Editing a nanobody against the SOUL heme-binding protein from Rubritalea

The starting design was a 121-residue nanobody (VHH) modelled against the SOUL heme-binding protein from Rubritalea. All structures and outcomes here were computed, so they are plausible predictions that no measurement has verified.

Target sequence: MKRVTKWIVSGMGLLGLTLFATMTASAIEKPEFEQLVKDGKMEVRKYAKIHIVSTSMEQEGQRNSAFRKLANYIGKGNEKQQKIKMTAPVIVDHSQKKDKADGAKVTMSFVVPKKVVEAGIPEPTDPDVKLSVIEGGKYAVTSFMNSNSEKARQEAITELRAWIKEKGYKEKGEPSFAFYNPPWIPQALRTNEVWIEID

Starting nanobody: QVQLQESGGGLVQPGGSLRLSCAASGFTFSDHPMSWVRQAPGEGREWVSSIDDDGDSTWYADSVKGRFTIARDNVKNTLYLLMDSLKSDDTAVYYCAKHDVPGPFDVTIYWGQGTQVTVSS

This is the structural model for those sequences.
Amino acid sequence: MKRVTKWIVSGMGLLGLTLFATMTASAIEKPEFEQLVKDGKMEVRKYAKIHIVSTSMEQEGQRNSAFRKLANYIGKGNEKQQKIKMTAPVIVDHSQKKDKADGAKVTMSFVVPKKVVEAGIPEPTDPDVKLSVIEGGKYAVTSFMNSNSEKARQEAITELRAWIKEKGYKEKGEPSFAFYNPPWIPQALRTNEVWIEID
Amino acid sequence: QVQLQESGGGLVQPGGSLRLSCAASGFTFSDHPMSWVRQAPGEGREWVSSIDDDGDSTWYADSVKGRFTIARDNVKNTLYLLMDSLKSDDTAVYYCAKHDVPGPFDVTIYWGQGTQVTVSS
Repeated sequence: MKRVTKWIVSGMGLLGLTLFATMTASAIEKPEFEQLVKDGKMEVRKYAKIHIVSTSMEQEGQRNSAFRKLANYIGKGNEKQQKIKMTAPVIVDHSQKKDKADGAKVTMSFVVPKKVVEAGIPEPTDPDVKLSVIEGGKYAVTSFMNSNSEKARQEAITELRAWIKEKGYKEKGEPSFAFYNPPWIPQALRTNEVWIEID
Repeated sequence: QVQLQESGGGLVQPGGSLRLSCAASGFTFSDHPMSWVRQAPGEGREWVSSIDDDGDSTWYADSVKGRFTIARDNVKNTLYLLMDSLKSDDTAVYYCAKHDVPGPFDVTIYWGQGTQVTVSS
């Protein structure tokens, strides 16, 4: 049986004969979801509202600056000077409309841990960092390799959209990308996903 | 200045065990993810295992899963690699690596001097 995400597999089974408790203690926190459909690598997931901390970038070449701003927020760059544990995935999203400006806005987000949400999410000290949400709902999801390949990303979108159409689902938003692995993991071993909200 | 000093290598028979250590100084060890990387003669460097800053998450190459265990001691500023069930293919120089992470897809790596592991019958 495949687990909910490929990344969770590393926490669950990659330690060999490690007891189940080790799997849960070693896993990086991820948003919970209900798997509604599983069809090969294509899924439909139901997510509750996901609390995020986000920053925008004018172009993809600013990914490192965006990442450092978010890393600083979870380090101590918040009003409580509270160190916040890293989660997965890192979400990159082109969902901003261009009707007011001519360019698409690219947003990078970290997921806020559940305990931090429950205790009160501290305000960022950097004005470029904002608290927001990903609304709950149904998402069509597929995985792909080579997180830095624009071709791989576009192929994953094309495949997912074809599958959405084949199943008779209706898209409700632009694709988002979810990147589950830290950069010290070789690119060939990383888990990456495309998410598209559906009705 | 970043200093990483590996130790614990040596000659071992197939099926044997070794424990590698990496003493770290010149940076706040507990703030940085760490890795072990190896280089066999005439080959490029091969990633072996990684551990996050607090030790909660670990990663292993498929070639070492179930045989190697990465660990860290943030009080002693030391990284470990416990190697069991060693094979001749594990013969390599093993390097400790510190990661600086400037972005979600990029990493700057600082290397130690390495320690030789030789597995031969």

Numbering is sequential along each chain and follows no antibody scheme. The nanobody sat around a hydrophobic target loop running from P182 to P186. Binder P33, W59, H99 and V101 gathered around target W184, while framework W47 covered target I185, P186 and L189. In CDR2, D53 formed a salt bridge with target K83, and D54 and D56 paired with target K85. In CDR3, P104 lay against target F67 and M108, F105 met target R63, S147, N148 and F179, and D106 hydrogen-bonded to target N64.

1. From what the model said, W59L with G103V likely diminished binding greatly. W59 in CDR2 had covered target P182, W184 and I185, while G103 in CDR3 had only grazed target N64, F67 and P183. The variant could not be placed reliably. Leucine offers less surface than tryptophan, and valine restricts a backbone that glycine leaves flexible, so either edit could have been responsible.

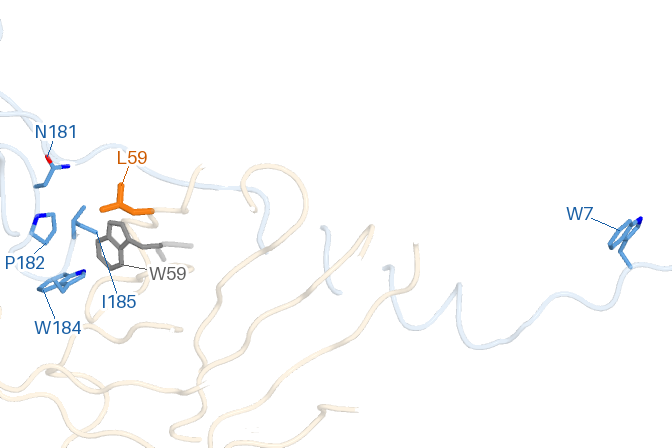
W59L near target P182, W184 and I185, with the old side chain gray, the new one orange and target residues blue. In every panel, a dashed line is a polar contact in that particular model; a bond that most other predictions lack is treated as absent in the text.

2. Against the target, the F105W variant was predicted to perform far worse than the working design. The phenylalanine had rested on target R63, S147, N148 and F179, and no dependable pose emerged with tryptophan. Perhaps CDR3, as it then sat, could not accommodate the larger ring, but there were no contacts to confirm that.

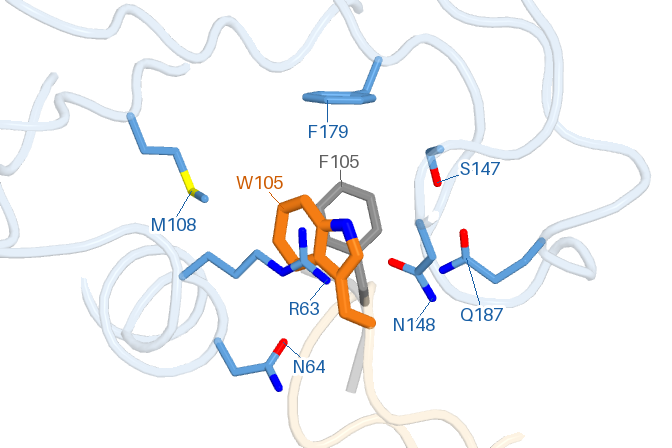
F105W with target R63, S147, N148 and F179.

3. In the model, P33I with P104I seemed strongly unfavorable to binding. P33 in CDR1 had touched target W184, and P104 had touched target F67 and M108. Isoleucine kept both positions hydrophobic but removed the rings that constrained their backbones. The resulting pose was uncertain, and the two effects could not be separated.

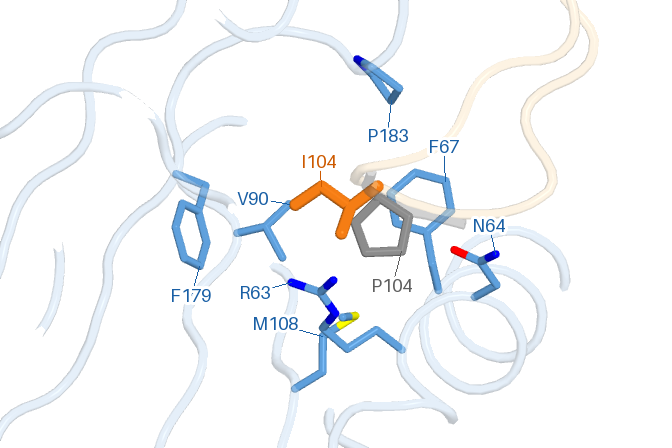
P104I with target F67, V90, M108 and F179.

4. Applied to this binder, T58W with F105W was predicted to be detrimental to binding. T58 in CDR2 had no lasting target contact to lose, whereas F105 had an established place beside target R63 and F179. The variant found no convincing pose. Since F105W alone had already hurt this design, the loss did not need to involve T58W.

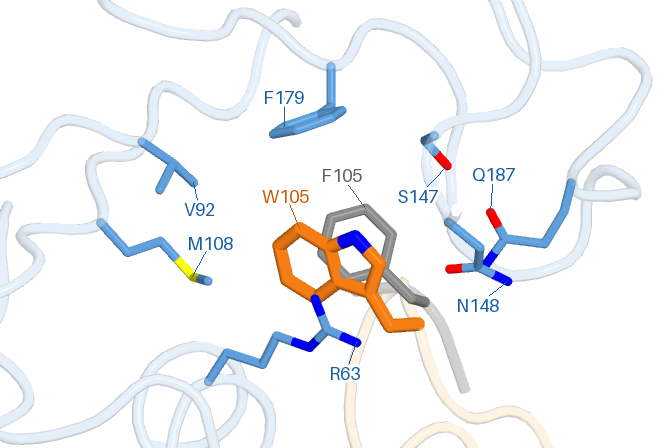
F105W with target R63, V92, S147, N148 and F179.

5. The model indicated that F105M with V107T likely diminished binding. Methionine replaced the flat ring against target R63 and F179 with a flexible chain, and threonine added polarity where CDR3 V107 had brushed target P183. Losing the ring was a plausible cost, although the paired edits and an unreliable pose left that open.

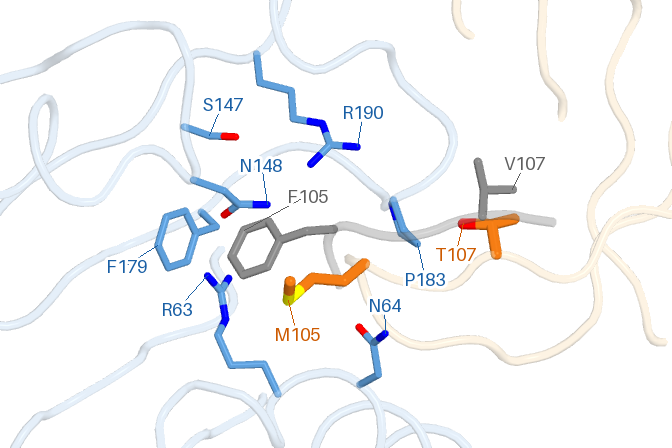
F105M and V107T with target R63, S147, F179 and P183.

6. The variant carrying D52K and D56I performed far worse than the working design in the prediction. D52 in CDR2 had made no consistent contact, but D56 had held a salt bridge with target K85. No trustworthy pose resulted. Removing two acids and adding a base probably made CDR2 a poorer partner for target K83 and K85.

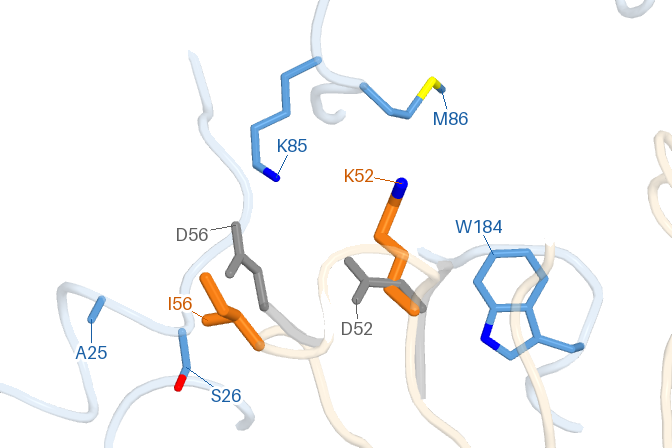
D56I and D52K laid onto the earlier design's pose, with target S26, K85, M86 and W184.

7. Placed in the working design, V101Y seemed unfavorable to predicted binding. This CDR3 valine had nestled among target F67, P183 and W184. Tyrosine is much longer and ends in a polar hydroxyl, so it may have fitted that hydrophobic space poorly, though its placement was too uncertain to tell.

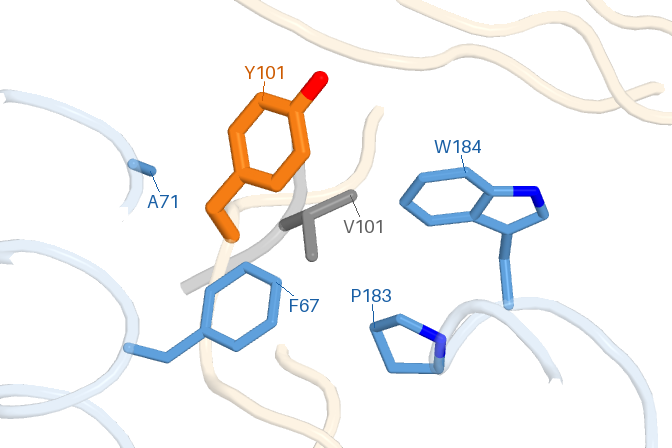
V101Y with target F67, A71, P183 and W184.

8. P102R with P104Y was predicted to be highly beneficial for binding, and both edits were carried forward. P102 in CDR3 had only skimmed the target, whereas R102 made a backbone hydrogen bond to target R68. Y104 kept the proline's contact with target F67 and, in place of M108, reached F179, N181, P183 and R190. It also hydrogen-bonded to the backbone of target N181 and, through its own backbone, to R190. The pose shifted: binder W59 gained target I28, and the hydrogen bond to target N64 passed from D106 to the F105 backbone. Tyrosine's ring and hydroxyl looked well suited to this partly aromatic, partly polar surface, but neither edit was tested alone.

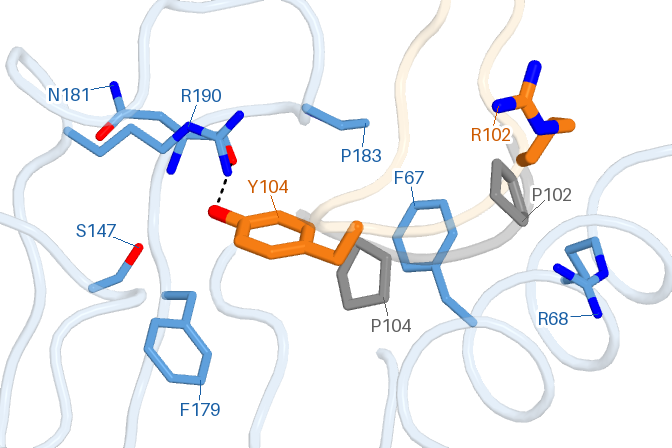
P104Y and P102R with target F67, R68, F179, N181 and R190.

9. According to the model, G103L likely diminished binding sharply. Glycine had lain lightly against target N64, F67, R68 and P183, while leucine only grazed F67. The binder moved, losing the R102 bond to target R68 and the F105 contact with target S147. This suggested that glycine let the loop position its neighbors, which would also fit the G103V variant in step 1.

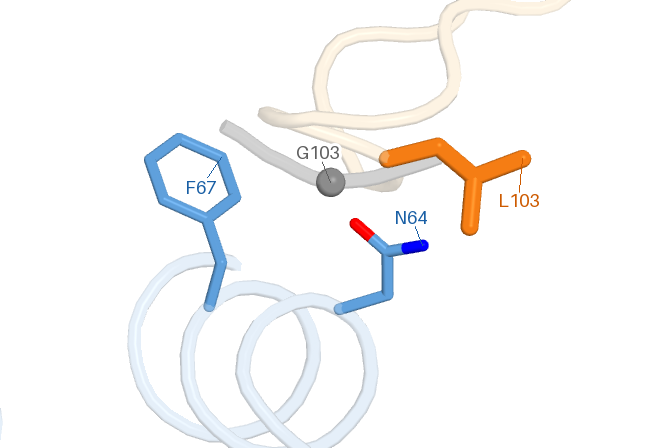
G103L with target N64 and F67.

10. The G55A and R102D variant was computed to perform far worse than the working design. Position 55 in CDR2 had no stable target contact before or after, and D102 kept the backbone bond to target R68, so the contacts did not explain the loss. Placing an acid near a target arginine was evidently no guarantee of a gain.

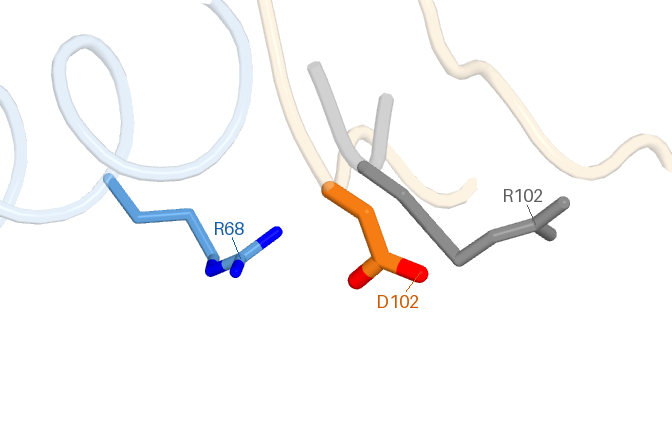
R102D with target R68.

11. S57N with R102I appeared favorable to binding in the model, and both joined the working design. In CDR2, S57 had hardly reached target S26 and I28, whereas N57 settled against I28. I102 kept the backbone bond to target R68 and added contact with N64. Elsewhere, binder W59 gained target M86, Y104 gained target V90, and D106 took back the bond to target N64 from F105. Closer packing or the removal of a positive charge near R68 may have helped, though each edit's share was unknown.

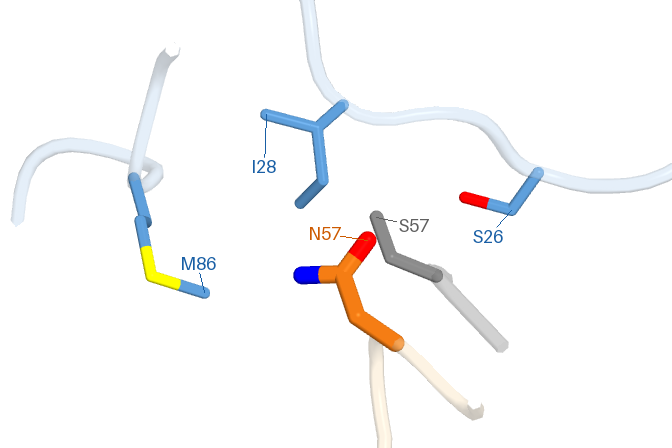
S57N with target S26, I28 and M86.

12. Applied together, Y104V and V107E were predicted to be severely detrimental to binding. V104 touched target F67, V90, M108 and F179 but lacked tyrosine's contacts with N181 and P183, including the hydrogen bond. E107 put a charge against nonpolar target P183. The pose shifted, and the I102 bond to target R68 disappeared. New salt bridges, from binder D31 to target K83 and from D52 to target K85, apparently could not compensate.

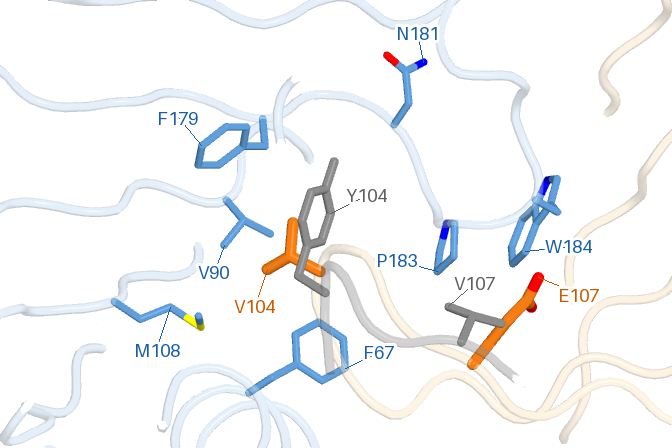
Y104V and V107E with target F67, V90, F179, N181 and P183.

13. From what the model said, S50M with F105V likely weakened binding a great deal. S50 in CDR2 had sat at the edge of target W184 and I185, where methionine may have been crowded. Valine removed the ring that had spanned target R63, S147, N148 and F179. With no reliable pose, this step could not distinguish those explanations.

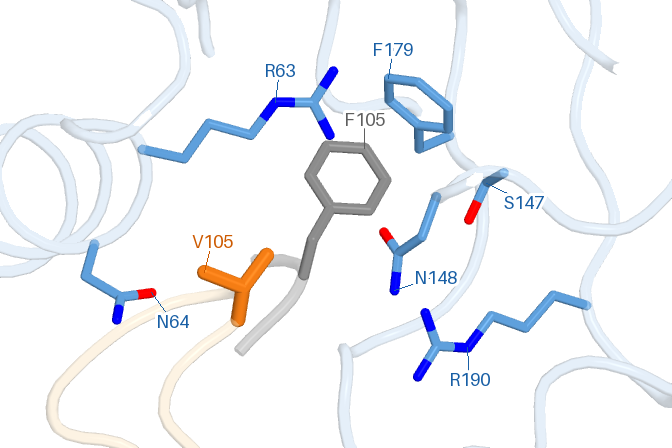
F105V with target R63, S147, N148 and F179.

14. The H99I variant was predicted to perform on par with the working design and was not kept. Both side chains at this CDR3 position lay against target W184, suggesting that the contact did not require histidine's polar ring. In the shifted pose, binder Y104 gained target R190 and the F105 backbone bonded to target Q187, while W59 lost target M86.

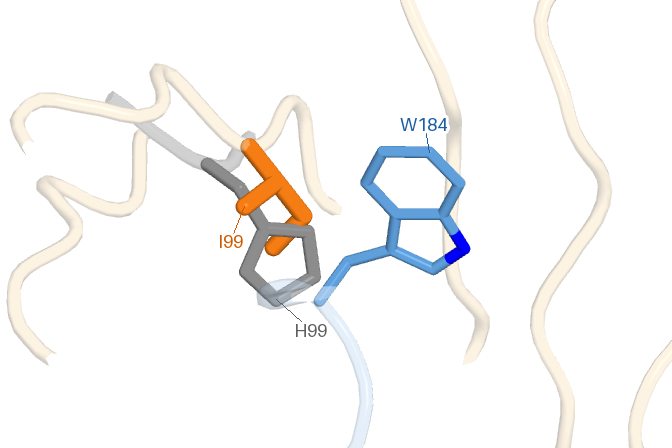
H99I with target W184.

15. On its own, F105V seemed strongly unfavorable to modelled binding. Valine made a backbone hydrogen bond to target N64 but gave up the packing against R63, S147, N148 and F179. As the binder moved, W59 lost target I28 and M86, and Y104 no longer lay against target N181. Valine was probably too short for this patch, and its cost alone could have accounted for step 13.

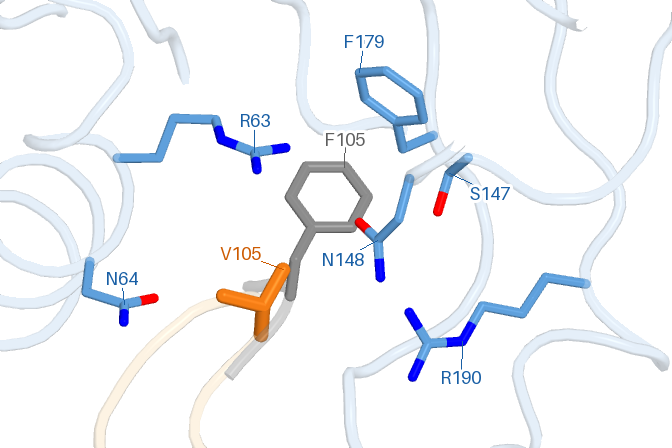
F105V with target R63, N64, S147, N148 and F179.

16. Applied to the working design, F105W was predicted to be beneficial for binding and was kept. Tryptophan preserved the contacts with target R63, S147, N148 and F179, adding a hydrogen bond to S147 and a backbone bond to Q187. Binder Y104 gained target R190, while V101 lost target W184. An indole can donate a hydrogen bond where a phenyl ring cannot, which plausibly suited this partly polar patch. The same edit had hurt badly in step 2, so the intervening edits may have repositioned CDR3 enough to accept it.

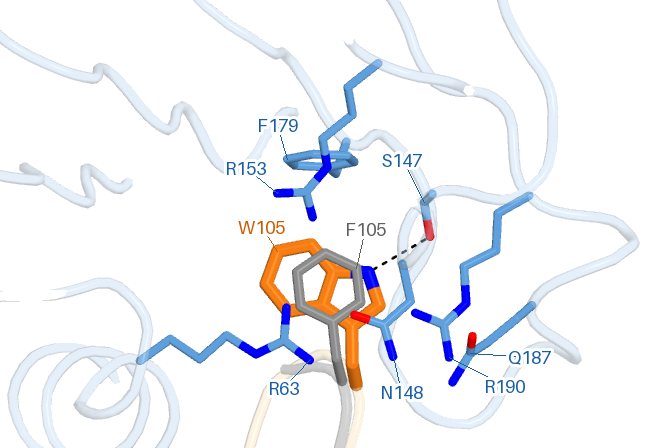
F105W with target R63, S147, F179, Q187 and R190.

The best design overall carried S57N, P102I, P104Y and F105W. It was predicted to bind far better than the start, and its interface was modelled with confidence.

Final nanobody: QVQLQESGGGLVQPGGSLRLSCAASGFTFSDHPMSWVRQAPGEGREWVSSIDDDGDNTWYADSVKGRFTIARDNVKNTLYLLMDSLKSDDTAVYYCAKHDVIGYWDVTIYWGQGTQVTVSS

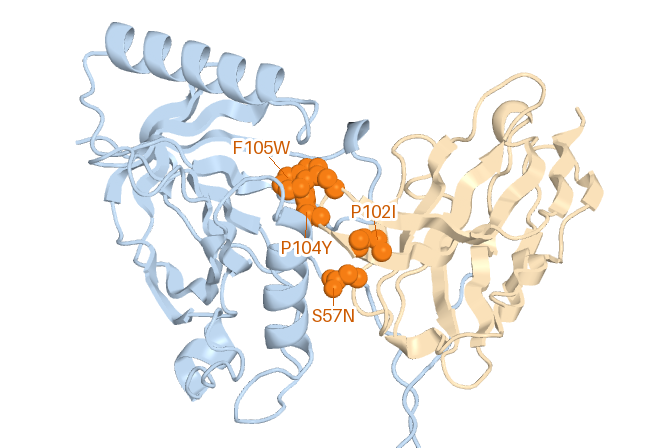
The whole final complex, with the target pale blue, the binder pale orange and the side chains that differ from the start as orange spheres.

Taken together, the predictions favored a binder that surrounded the target's P182 to P186 loop with hydrophobic surface, supplied by P33, W47, W59, a compact V101, and either histidine or isoleucine at 99. They also favored neighboring aromatics in CDR3: tyrosine at 104, reaching target F67, F179 and N181, and a large ring at 105 against target R63 and S147. Tryptophan was preferred there only once the other edits were present. Supporting these were binder G103, I102 against target N64, N57 against target I28, and the acids D53 and D56 facing target K83 and K85.

The predictions argued against bulk at binder positions 101 and 103 and against a small side chain at 105. Less directly, because the edits came in pairs, they also discouraged shrinking W59 or Y104, putting acids at 102 or 107, and making CDR2 more positive.